The target was a bacterial DUF7660 domain-containing protein.

Target sequence: MDLHEQINLVDSNKKLAEFVEALQNDLLSNPEDWENTRLDLFLEAMAAWVHSMENVYKNTGGEFPNQPSWKMIADILYAAKGYE

Starting antibody Fv: VH: EVQLVESGGGLVQPGGSLRLSCAASGFKLIDKLMNWVRQAPGKGLEWVGEIQRVATFVTTHYAESVKGRFTISRDDSKNSLYLQMNSLKTEDTAVYYCARVAVFNKSGDNSLNSKNPWGQGTTVTVSS VL: DIVMTQTPLSLSVTPGQPASISCKSSQSLLDSRGHTLLNWVLQKPGQSPQRLIYEASNRDSGVPDRFSGSGSGTDFTLKISRVEAEDVGVYYCMQLLNLATFGQGTKLEIK

Predicted structure:
Amino acid sequence: MDLHEQINLVDSNKKLAEFVEALQNDLLSNPEDWENTRLDLFLEAMAAWVHSMENVYKNTGGEFPNQPSWKMIADILYAAKGYE
Amino acid sequence: EVQLVESGGGLVQPGGSLRLSCAASGFKLIDKLMNWVRQAPGKGLEWVGEIQRVATFVTTHYAESVKGRFTISRDDSKNSLYLQMNSLKTEDTAVYYCARVAVFNKSGDNSLNSKNPWGQGTTVTVSS
Amino acid sequence: DIVMTQTPLSLSVTPGQPASISCKSSQSLLDSRGHTLLNWVLQKPGQSPQRLIYEASNRDSGVPDRFSGSGSGTDFTLKISRVEAEDVGVYYCMQLLNLATFGQGTKLEIK
């Protein structure tokens, strides 16, 4: 299952853990697809996304939630792969 | 091995429409920040717009000069990027390039690969 | 919109001599993470553009070390320590802080 399909299933800690494992396997198998392969770049991209994501929610899908969800955490981790 | 090839340029009258294509090979477009840039005859480079999928979100942005008239889209099954141009004006006459993240993204290293350049361009002429 | 202003717009250089191109932005290009979002791009005659410098000062892979970028905030410089015939083309600075904007370009010629 592709990461962009699997992420929509993340609604629990177990599903989040499975998604993180899939993300790791994607890095190991397809490093050329990743913009942020070093840990410092990954964390930097993650922070940039978290700073921006409220505006992205407003511009694309509606309200920014008051509390994080399991899917929001998966979105943050997935964004860190390639966000700039 | 990594290539971007633009197509679909041509001669069109003012008010007309044209759809440009950009076929990617040697990498997958799905999560990349992709851009359109144009260059009018004898002029400099002008950014036209961008599309990116970040996590479950797809975002597009456009230069003010084309906003409302141009639409960027992609077809991940064909690994292709598109620029739909409507209500064309003579000032839209240019060579149009597609470019991968490596040209326009900021990176803390060179993970964007210097061999992932721009395409060769496709010419759009808007003339009566 | 961030305006990018390059000087000079045209430069004619004797081979082996240095060249310097200035780029000014209408606002600081430092992002919230501490990165300076300024690139230098070269378009050689008859070719598509290619990136030379990213984050103001970092050379792309395969770019000769005679090219150097410097500057911060709003003032940036591209230097070529010894111009060669293959360096002919149009040089653009480009900001990436808010969408993207190119400078007007600087045409480098050999005299």

All structures and binding outcomes described here were predicted by computation, and none was measured in an experiment.

## Candidate 1: H:31 and H:52

The first candidate carried H:D31→F/H:Q52→N (H: and L: mark the heavy and light chains, target residues have no prefix, and each chain is numbered sequentially). In the starting design, the initial baseline, H:D31 in CDR-H1 formed a salt bridge with K81 and both packed against and hydrogen-bonded to Y78. H:Q52 in CDR-H2 only grazed G82 and Y83.

Predicted affinity fell, and the mutations were dropped. H:F31 rested against Y78 and K81, while H:N52 made no lasting contact. Losing the aspartate's polar bonds was the likely cost, although the mutations were not tested separately.

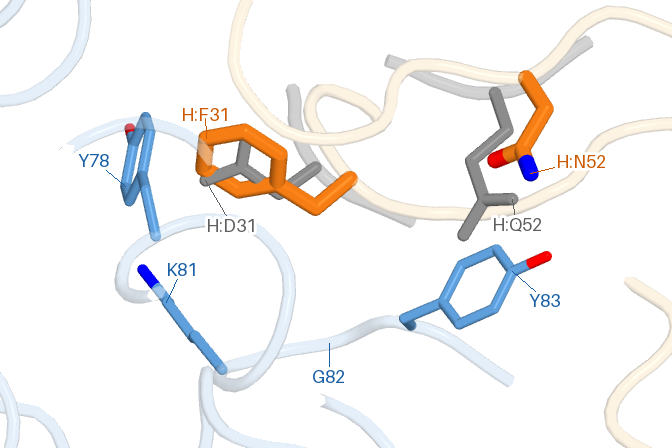
H:D31→F/H:Q52→N near Y78, K81, G82 and Y83, with old side chains in gray, new ones in orange and target residues in blue. Only one of the repeated predictions is pictured each time, with dashes for its possible hydrogen bonds; the description keeps to bonds found in a majority of the models.

## Candidate 2: H:57

H:F57→M replaced a CDR-H2 ring that lay against W49, V56 and Y57. The modelled interaction was about as strong as before, so the baseline stood. Methionine reached the same residues, suggesting that a long, flexible hydrophobic side chain could cover this patch as well as a ring.

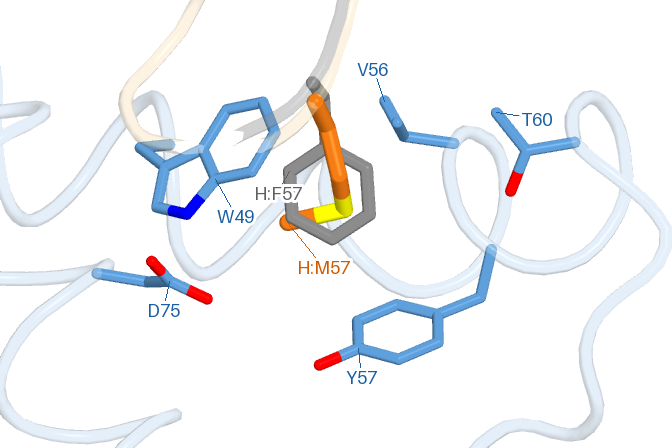
H:F57→M among target residues W49, V56, Y57, T60 and D75.

## Candidate 3: H:53 and H:109

H:R53→Y/H:D109→Q removed charges from CDR-H2 and CDR-H3. H:R53 had touched the target's H4 and hydrogen-bonded to Y78, and H:D109 had formed a salt bridge with R38.

The candidate roughly matched the baseline in silico and was not adopted. Neither new residue held a target contact. The original bonds may have contributed little overall, as is common when water competes for polar groups.

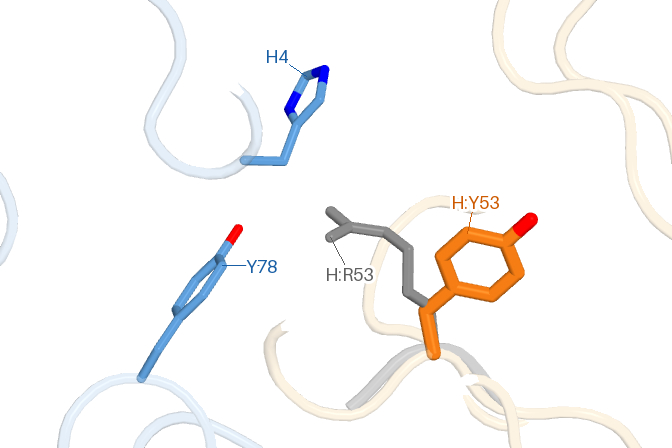
H:R53→Y with the target's H4 and Y78.

## Candidate 4: L:35

In CDR-L1, L:H35→G removed a side chain that leaned on E44 and hydrogen-bonded to it. Predicted affinity was essentially unchanged, and the histidine was retained. Glycine made no persistent contact, so the link to E44 appeared dispensable, though new CDR-H2 contacts with V56, K71 and G82 may have compensated.

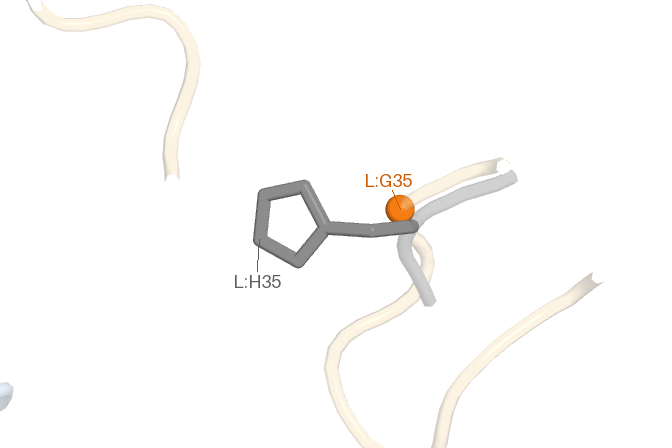
L:H35→G, with the old binder overlaid on the new pose and no target residue near enough to draw.

## Candidate 5: H:104

H:F104→L altered a CDR-H3 residue that had no stable contact with the target. The modelled interaction got stronger, and this candidate became the baseline.

The backbone of H:L104 hydrogen-bonded to E84. In CDR-H2, H:T56 gained packing against K71 and D75 and a backbone hydrogen bond to D75. Because the bond to E84 came from the main chain, leucine probably helped by letting the loop settle more favorably.

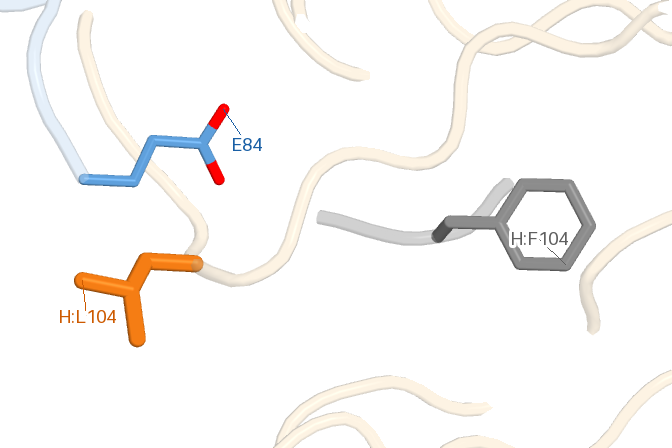
H:F104→L beside the target's E84, with the old binder overlaid on the new pose.

## Candidate 6: H:56 and H:106

The next mutations were H:T56→Y/H:K106→T. H:T56 sat against I7, K71 and D75 and hydrogen-bonded to K71 and D75. H:K106 in CDR-H3 touched E35 and bonded to the backbone of Y83.

Predicted affinity fell sharply, and the pair was discarded. No reliable binding pose emerged, so new contacts could not be assigned. Tyrosine may have been too large for the threonine's site, but loss of the lysine could also have contributed.

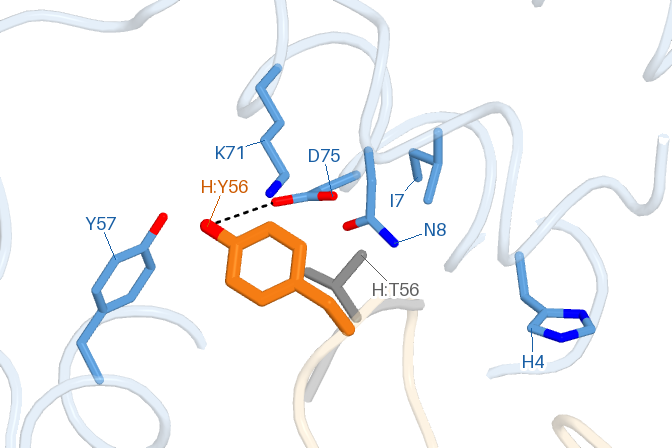
H:T56→Y with target residues I7, N8, K71 and D75.

## Candidate 7: H:31

H:D31→Y changed only the aspartate that bonded to Y78 and paired with K81. This candidate underperformed the baseline in silico by a wide margin and was set aside.

Tyrosine kept the packing against Y78 but made neither polar bond, and the hydrogen bonds from H:R53 to Y78 and from the H:V103 backbone to E84 also disappeared. As in candidate 1, an aromatic ring seemed a poor substitute for a small acid beside K81.

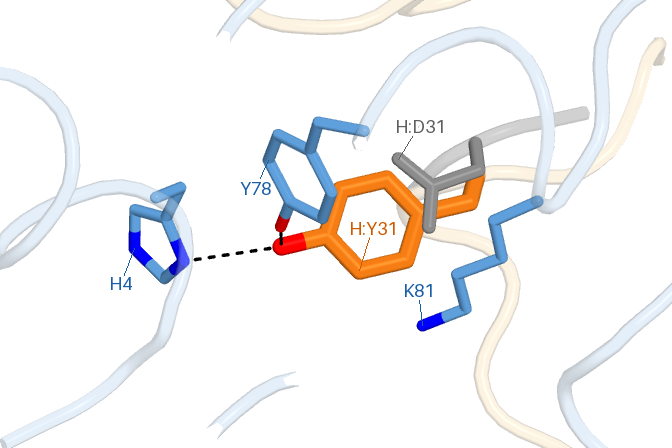
H:D31→Y with the target's H4, Y78 and K81.

## Candidate 8: H:55 and H:56

H:A55→Y/H:T56→R enlarged adjacent CDR-H2 residues. H:A55 lay against D75 and Y78, next to the hydrogen bonds from H:T56 to K71 and D75.

The modelled interaction became much weaker, leaving the baseline in place. The antibody could not be positioned with confidence. A plausible explanation was that this part of the loop ran too close to the target helix to accommodate large side chains.

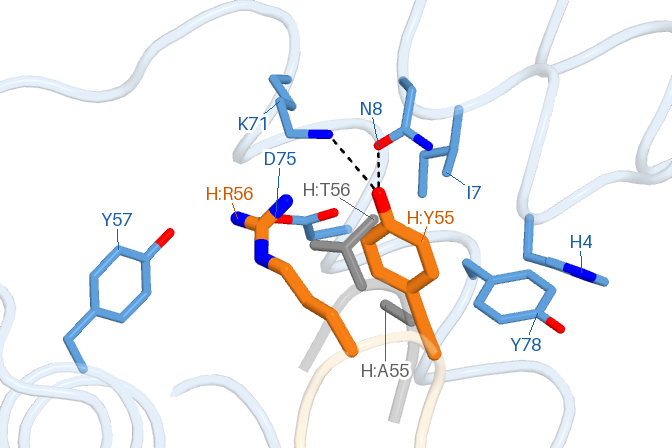
H:A55→Y/H:T56→R with target residues including I7, K71, D75 and Y78.

## Candidate 9: H:53 and H:56

H:R53→Q/H:T56→Y replaced the arginine that contacted the target's H4 and Y78 and the threonine lodged against I7, K71 and D75. A steep fall in predicted affinity followed, and neither mutation was kept.

The pose was again uncertain. Since candidate 3 had tolerated losing H:R53, the tyrosine at H:56 was the likelier cause.

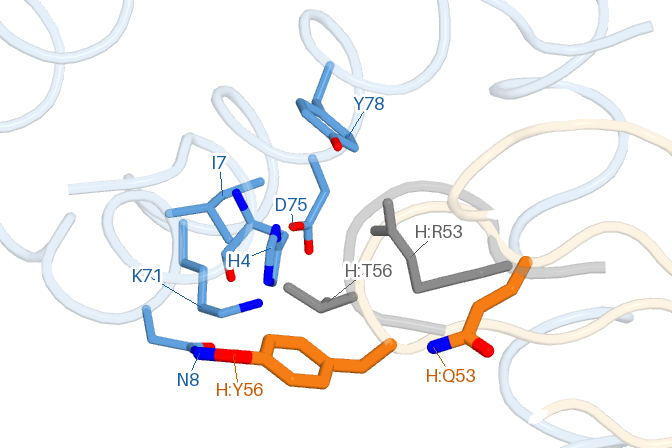
H:R53→Q/H:T56→Y with the target's H4, I7, K71, D75 and Y78.

## Candidate 10: H:56 and H:103

H:T56→S/H:V103→K removed a methyl group from the residue bonded to K71 and D75 and added a charge to CDR-H3. There, H:V103 had contacted E84 through packing and a backbone hydrogen bond.

The candidate outperformed the baseline in silico, and both mutations were carried forward alongside H:F104→L. Serine preserved the hydrogen bonds without the threonine's packing, and H:K103 contacted E84 as valine had. H:F57 gained T60, while the bonds from H:R53 to Y78 and H:L104 to E84 were lost. A small hydroxyl residue appeared sufficient at H:56, and lysine may have suited its acidic surroundings, but neither could be credited alone.

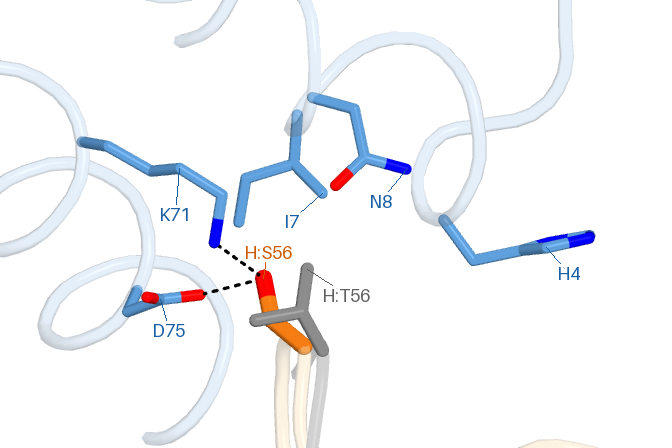
H:T56→S with the target's H4, I7, N8, K71 and D75.

## Candidate 11: H:55 and H:114

In H:A55→M/H:S114→R, the outgoing alanine was nestled against D75, Y78 and A79, whereas the CDR-H3 serine had no regular target contact. Predicted affinity fell far below the baseline, which was retained.

No dependable pose was found. Together with candidate 8, this suggested little spare room at H:55, although an effect of the arginine could not be excluded.

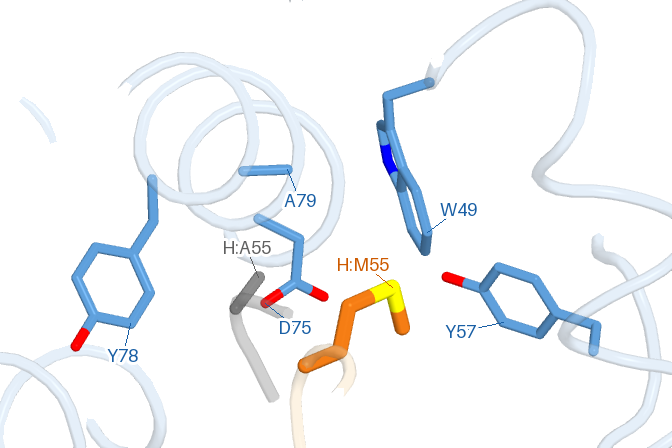
H:A55→M with target residues W49, Y57, D75, Y78 and A79.

## Candidate 12: H:31 and H:56

H:D31→G/H:S56→Y exchanged the aspartate that engaged Y78 and K81 and the serine that bonded to K71 and D75. In silico, the pair underperformed severely and was rejected.

The binding geometry remained unresolved. Either mutation could have been responsible, since glycine cannot form the salt bridge and tyrosine at H:56 had already accompanied large losses.

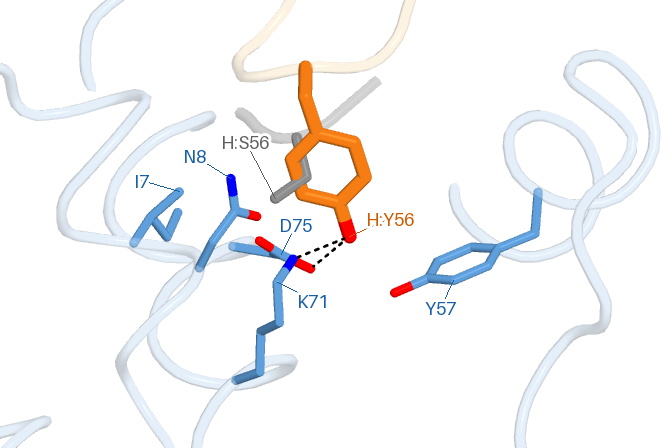
H:S56→Y with target residues I7, N8, Y57, K71 and D75.

## Candidate 13: H:30 and H:102

H:I30→L/H:A102→K changed a CDR-H1 residue resting on the target's H4 and a CDR-H3 residue that only brushed E84. Predicted affinity rose, and both mutations entered the baseline.

Leucine kept the contact with H4, while H:K102 formed salt bridges with E35 and E84. The H:L104 backbone regained its bond to E84, and H:D31 lost its hydrogen bond to Y78. A long, positive side chain reaching acids that alanine could not engage offered the likeliest explanation, though the lysine was not tested alone.

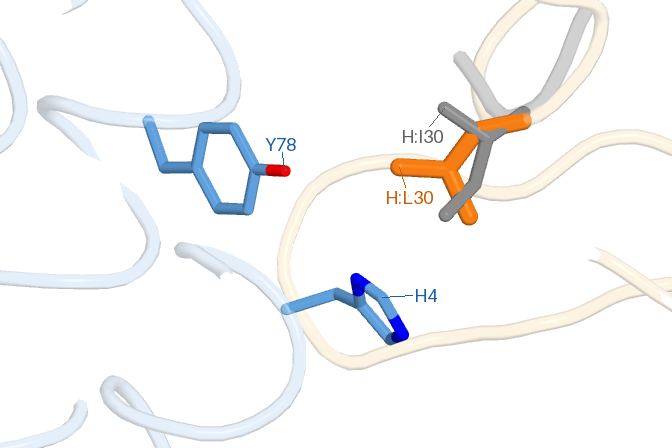
H:I30→L with the target's H4 and Y78.

## Candidate 14: H:57 and H:112

H:F57→V/H:L112→F came next. By this stage H:F57 spanned W49, V56, Y57, T60 and D75, and H:L112 in CDR-H3 touched E32.

The modelled interaction was far weaker, so the baseline held. Valine reached only V56, whereas H:F112 maintained the contact with E32. The loss therefore probably came from a side chain too short to cover the hydrophobic patch.

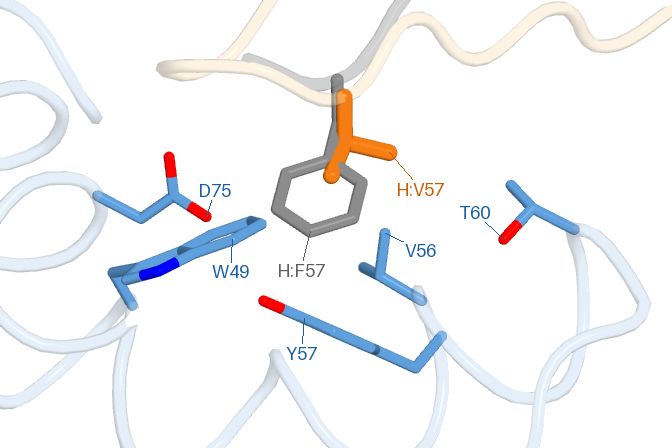
H:F57→V with target residues W49, V56, Y57, T60 and D75.

## Candidate 15: H:32 and H:56

H:K32→N/H:S56→N replaced a CDR-H1 lysine salt-bridged to D33 and the serine bonded to K71 and D75. Predicted affinity dropped steeply, and the candidate was not taken further.

H:N32 had no consistent target partner, and H:N56 hydrogen-bonded to N8 instead of K71 and D75. Polarity alone seemed insufficient at H:56, although the missing salt bridge may have shared the blame.

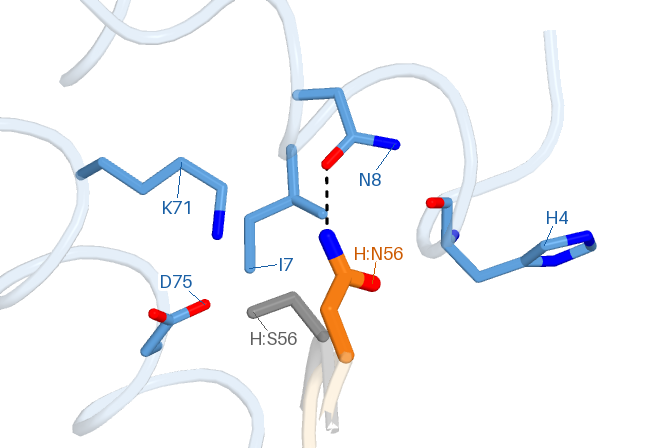
H:S56→N with the target's H4, I7, N8, K71 and D75.

## Candidate 16: H:56 and H:57

H:S56→D/H:F57→W altered both the hydrogen-bonding partner of K71 and D75 and the ring on the patch around W49. The baseline far outperformed this candidate in silico and was kept.

H:D56 formed a salt bridge with K71 but placed its negative charge near D75. Tryptophan retained the ring's contacts except with D75. Repulsion and lost hydrogen bonds at H:56 were the probable causes, with the larger ring a possible contributor.

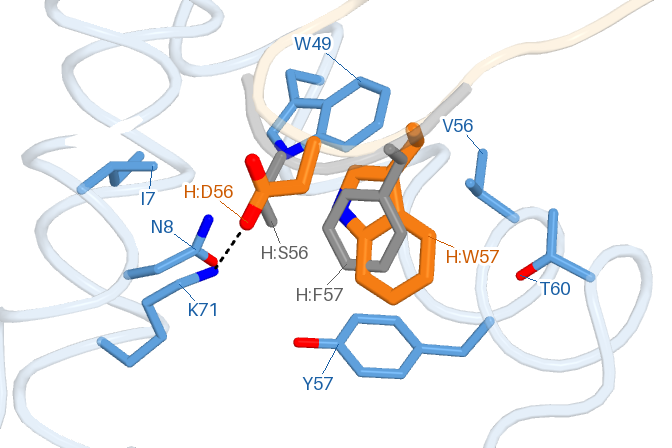
H:S56→D/H:F57→W with target residues including W49, V56, Y57, T60 and K71.

## Candidate 17: H:112 and H:116

Within CDR-H3, H:L112→E/H:N116→T replaced a leucine lying against E32 and an asparagine with no sustained target contact. Predicted affinity stayed about level, and the baseline was unchanged.

H:E112 scarcely reached E32, and H:T116 found no stable partner, while H:K106 gained a backbone hydrogen bond to E35 and a salt bridge with E44. The leucine's packing was presumably either minor or offset by these gains.

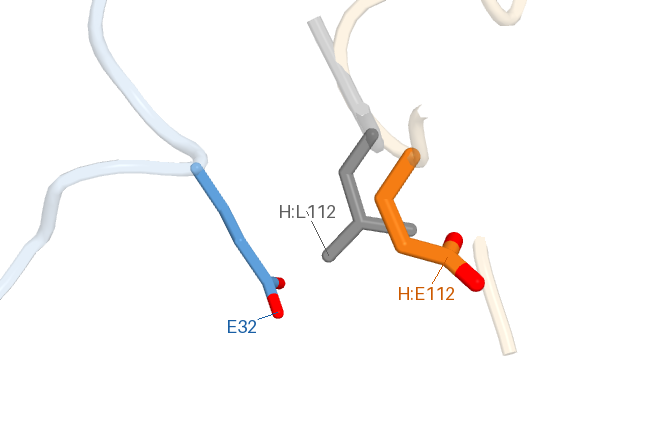
H:L112→E beside the target's E32.

## Best design and target preferences

Candidate 13 was the best design overall. It carried H:I30→L/H:T56→S/H:A102→K/H:V103→K/H:F104→L, had a confidently modelled interface and far outperformed the starting design in silico.

Final sequence: VH: EVQLVESGGGLVQPGGSLRLSCAASGFKLLDKLMNWVRQAPGKGLEWVGEIQRVASFVTTHYAESVKGRFTISRDDSKNSLYLQMNSLKTEDTAVYYCARVKKLNKSGDNSLNSKNPWGQGTTVTVSS VL: DIVMTQTPLSLSVTPGQPASISCKSSQSLLDSRGHTLLNWVLQKPGQSPQRLIYEASNRDSGVPDRFSGSGSGTDFTLKISRVEAEDVGVYYCMQLLNLATFGQGTKLEIK

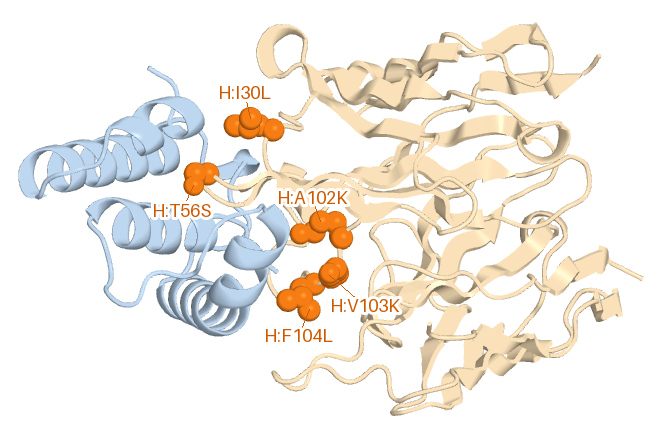
The whole final complex, with the target in pale blue, the binder in pale orange and side chains that differ from the start as orange spheres.

The predictions favored a close-fitting CDR-H2: a small residue at H:55 against D75, Y78 and A79, serine or threonine at H:56 to hydrogen-bond with K71 and D75, and phenylalanine or methionine at H:57 to cover W49, V56 and Y57. H:V54, against W49, A79 and Y83, and H:N113, bonded to E32, W34 and E35, also contributed contacts but were never varied.

Around this core, the predictions favored complementary charges: aspartate at H:31 facing K81, and lysines at H:32 facing D33 and at H:102 between E35 and E84. The backbone at H:103 and H:104 also engaged E84, and leucine at H:104 was the only gain traced to a single mutation. The contacts of H:R53, H:D109, H:L112 and L:H35 appeared more expendable.

Although much of the evidence came from paired mutations, the predictions argued for avoiding aromatic residues at H:31, bulk at H:55 or H:56, asparagine or aspartate at H:56, and a short side chain at H:57.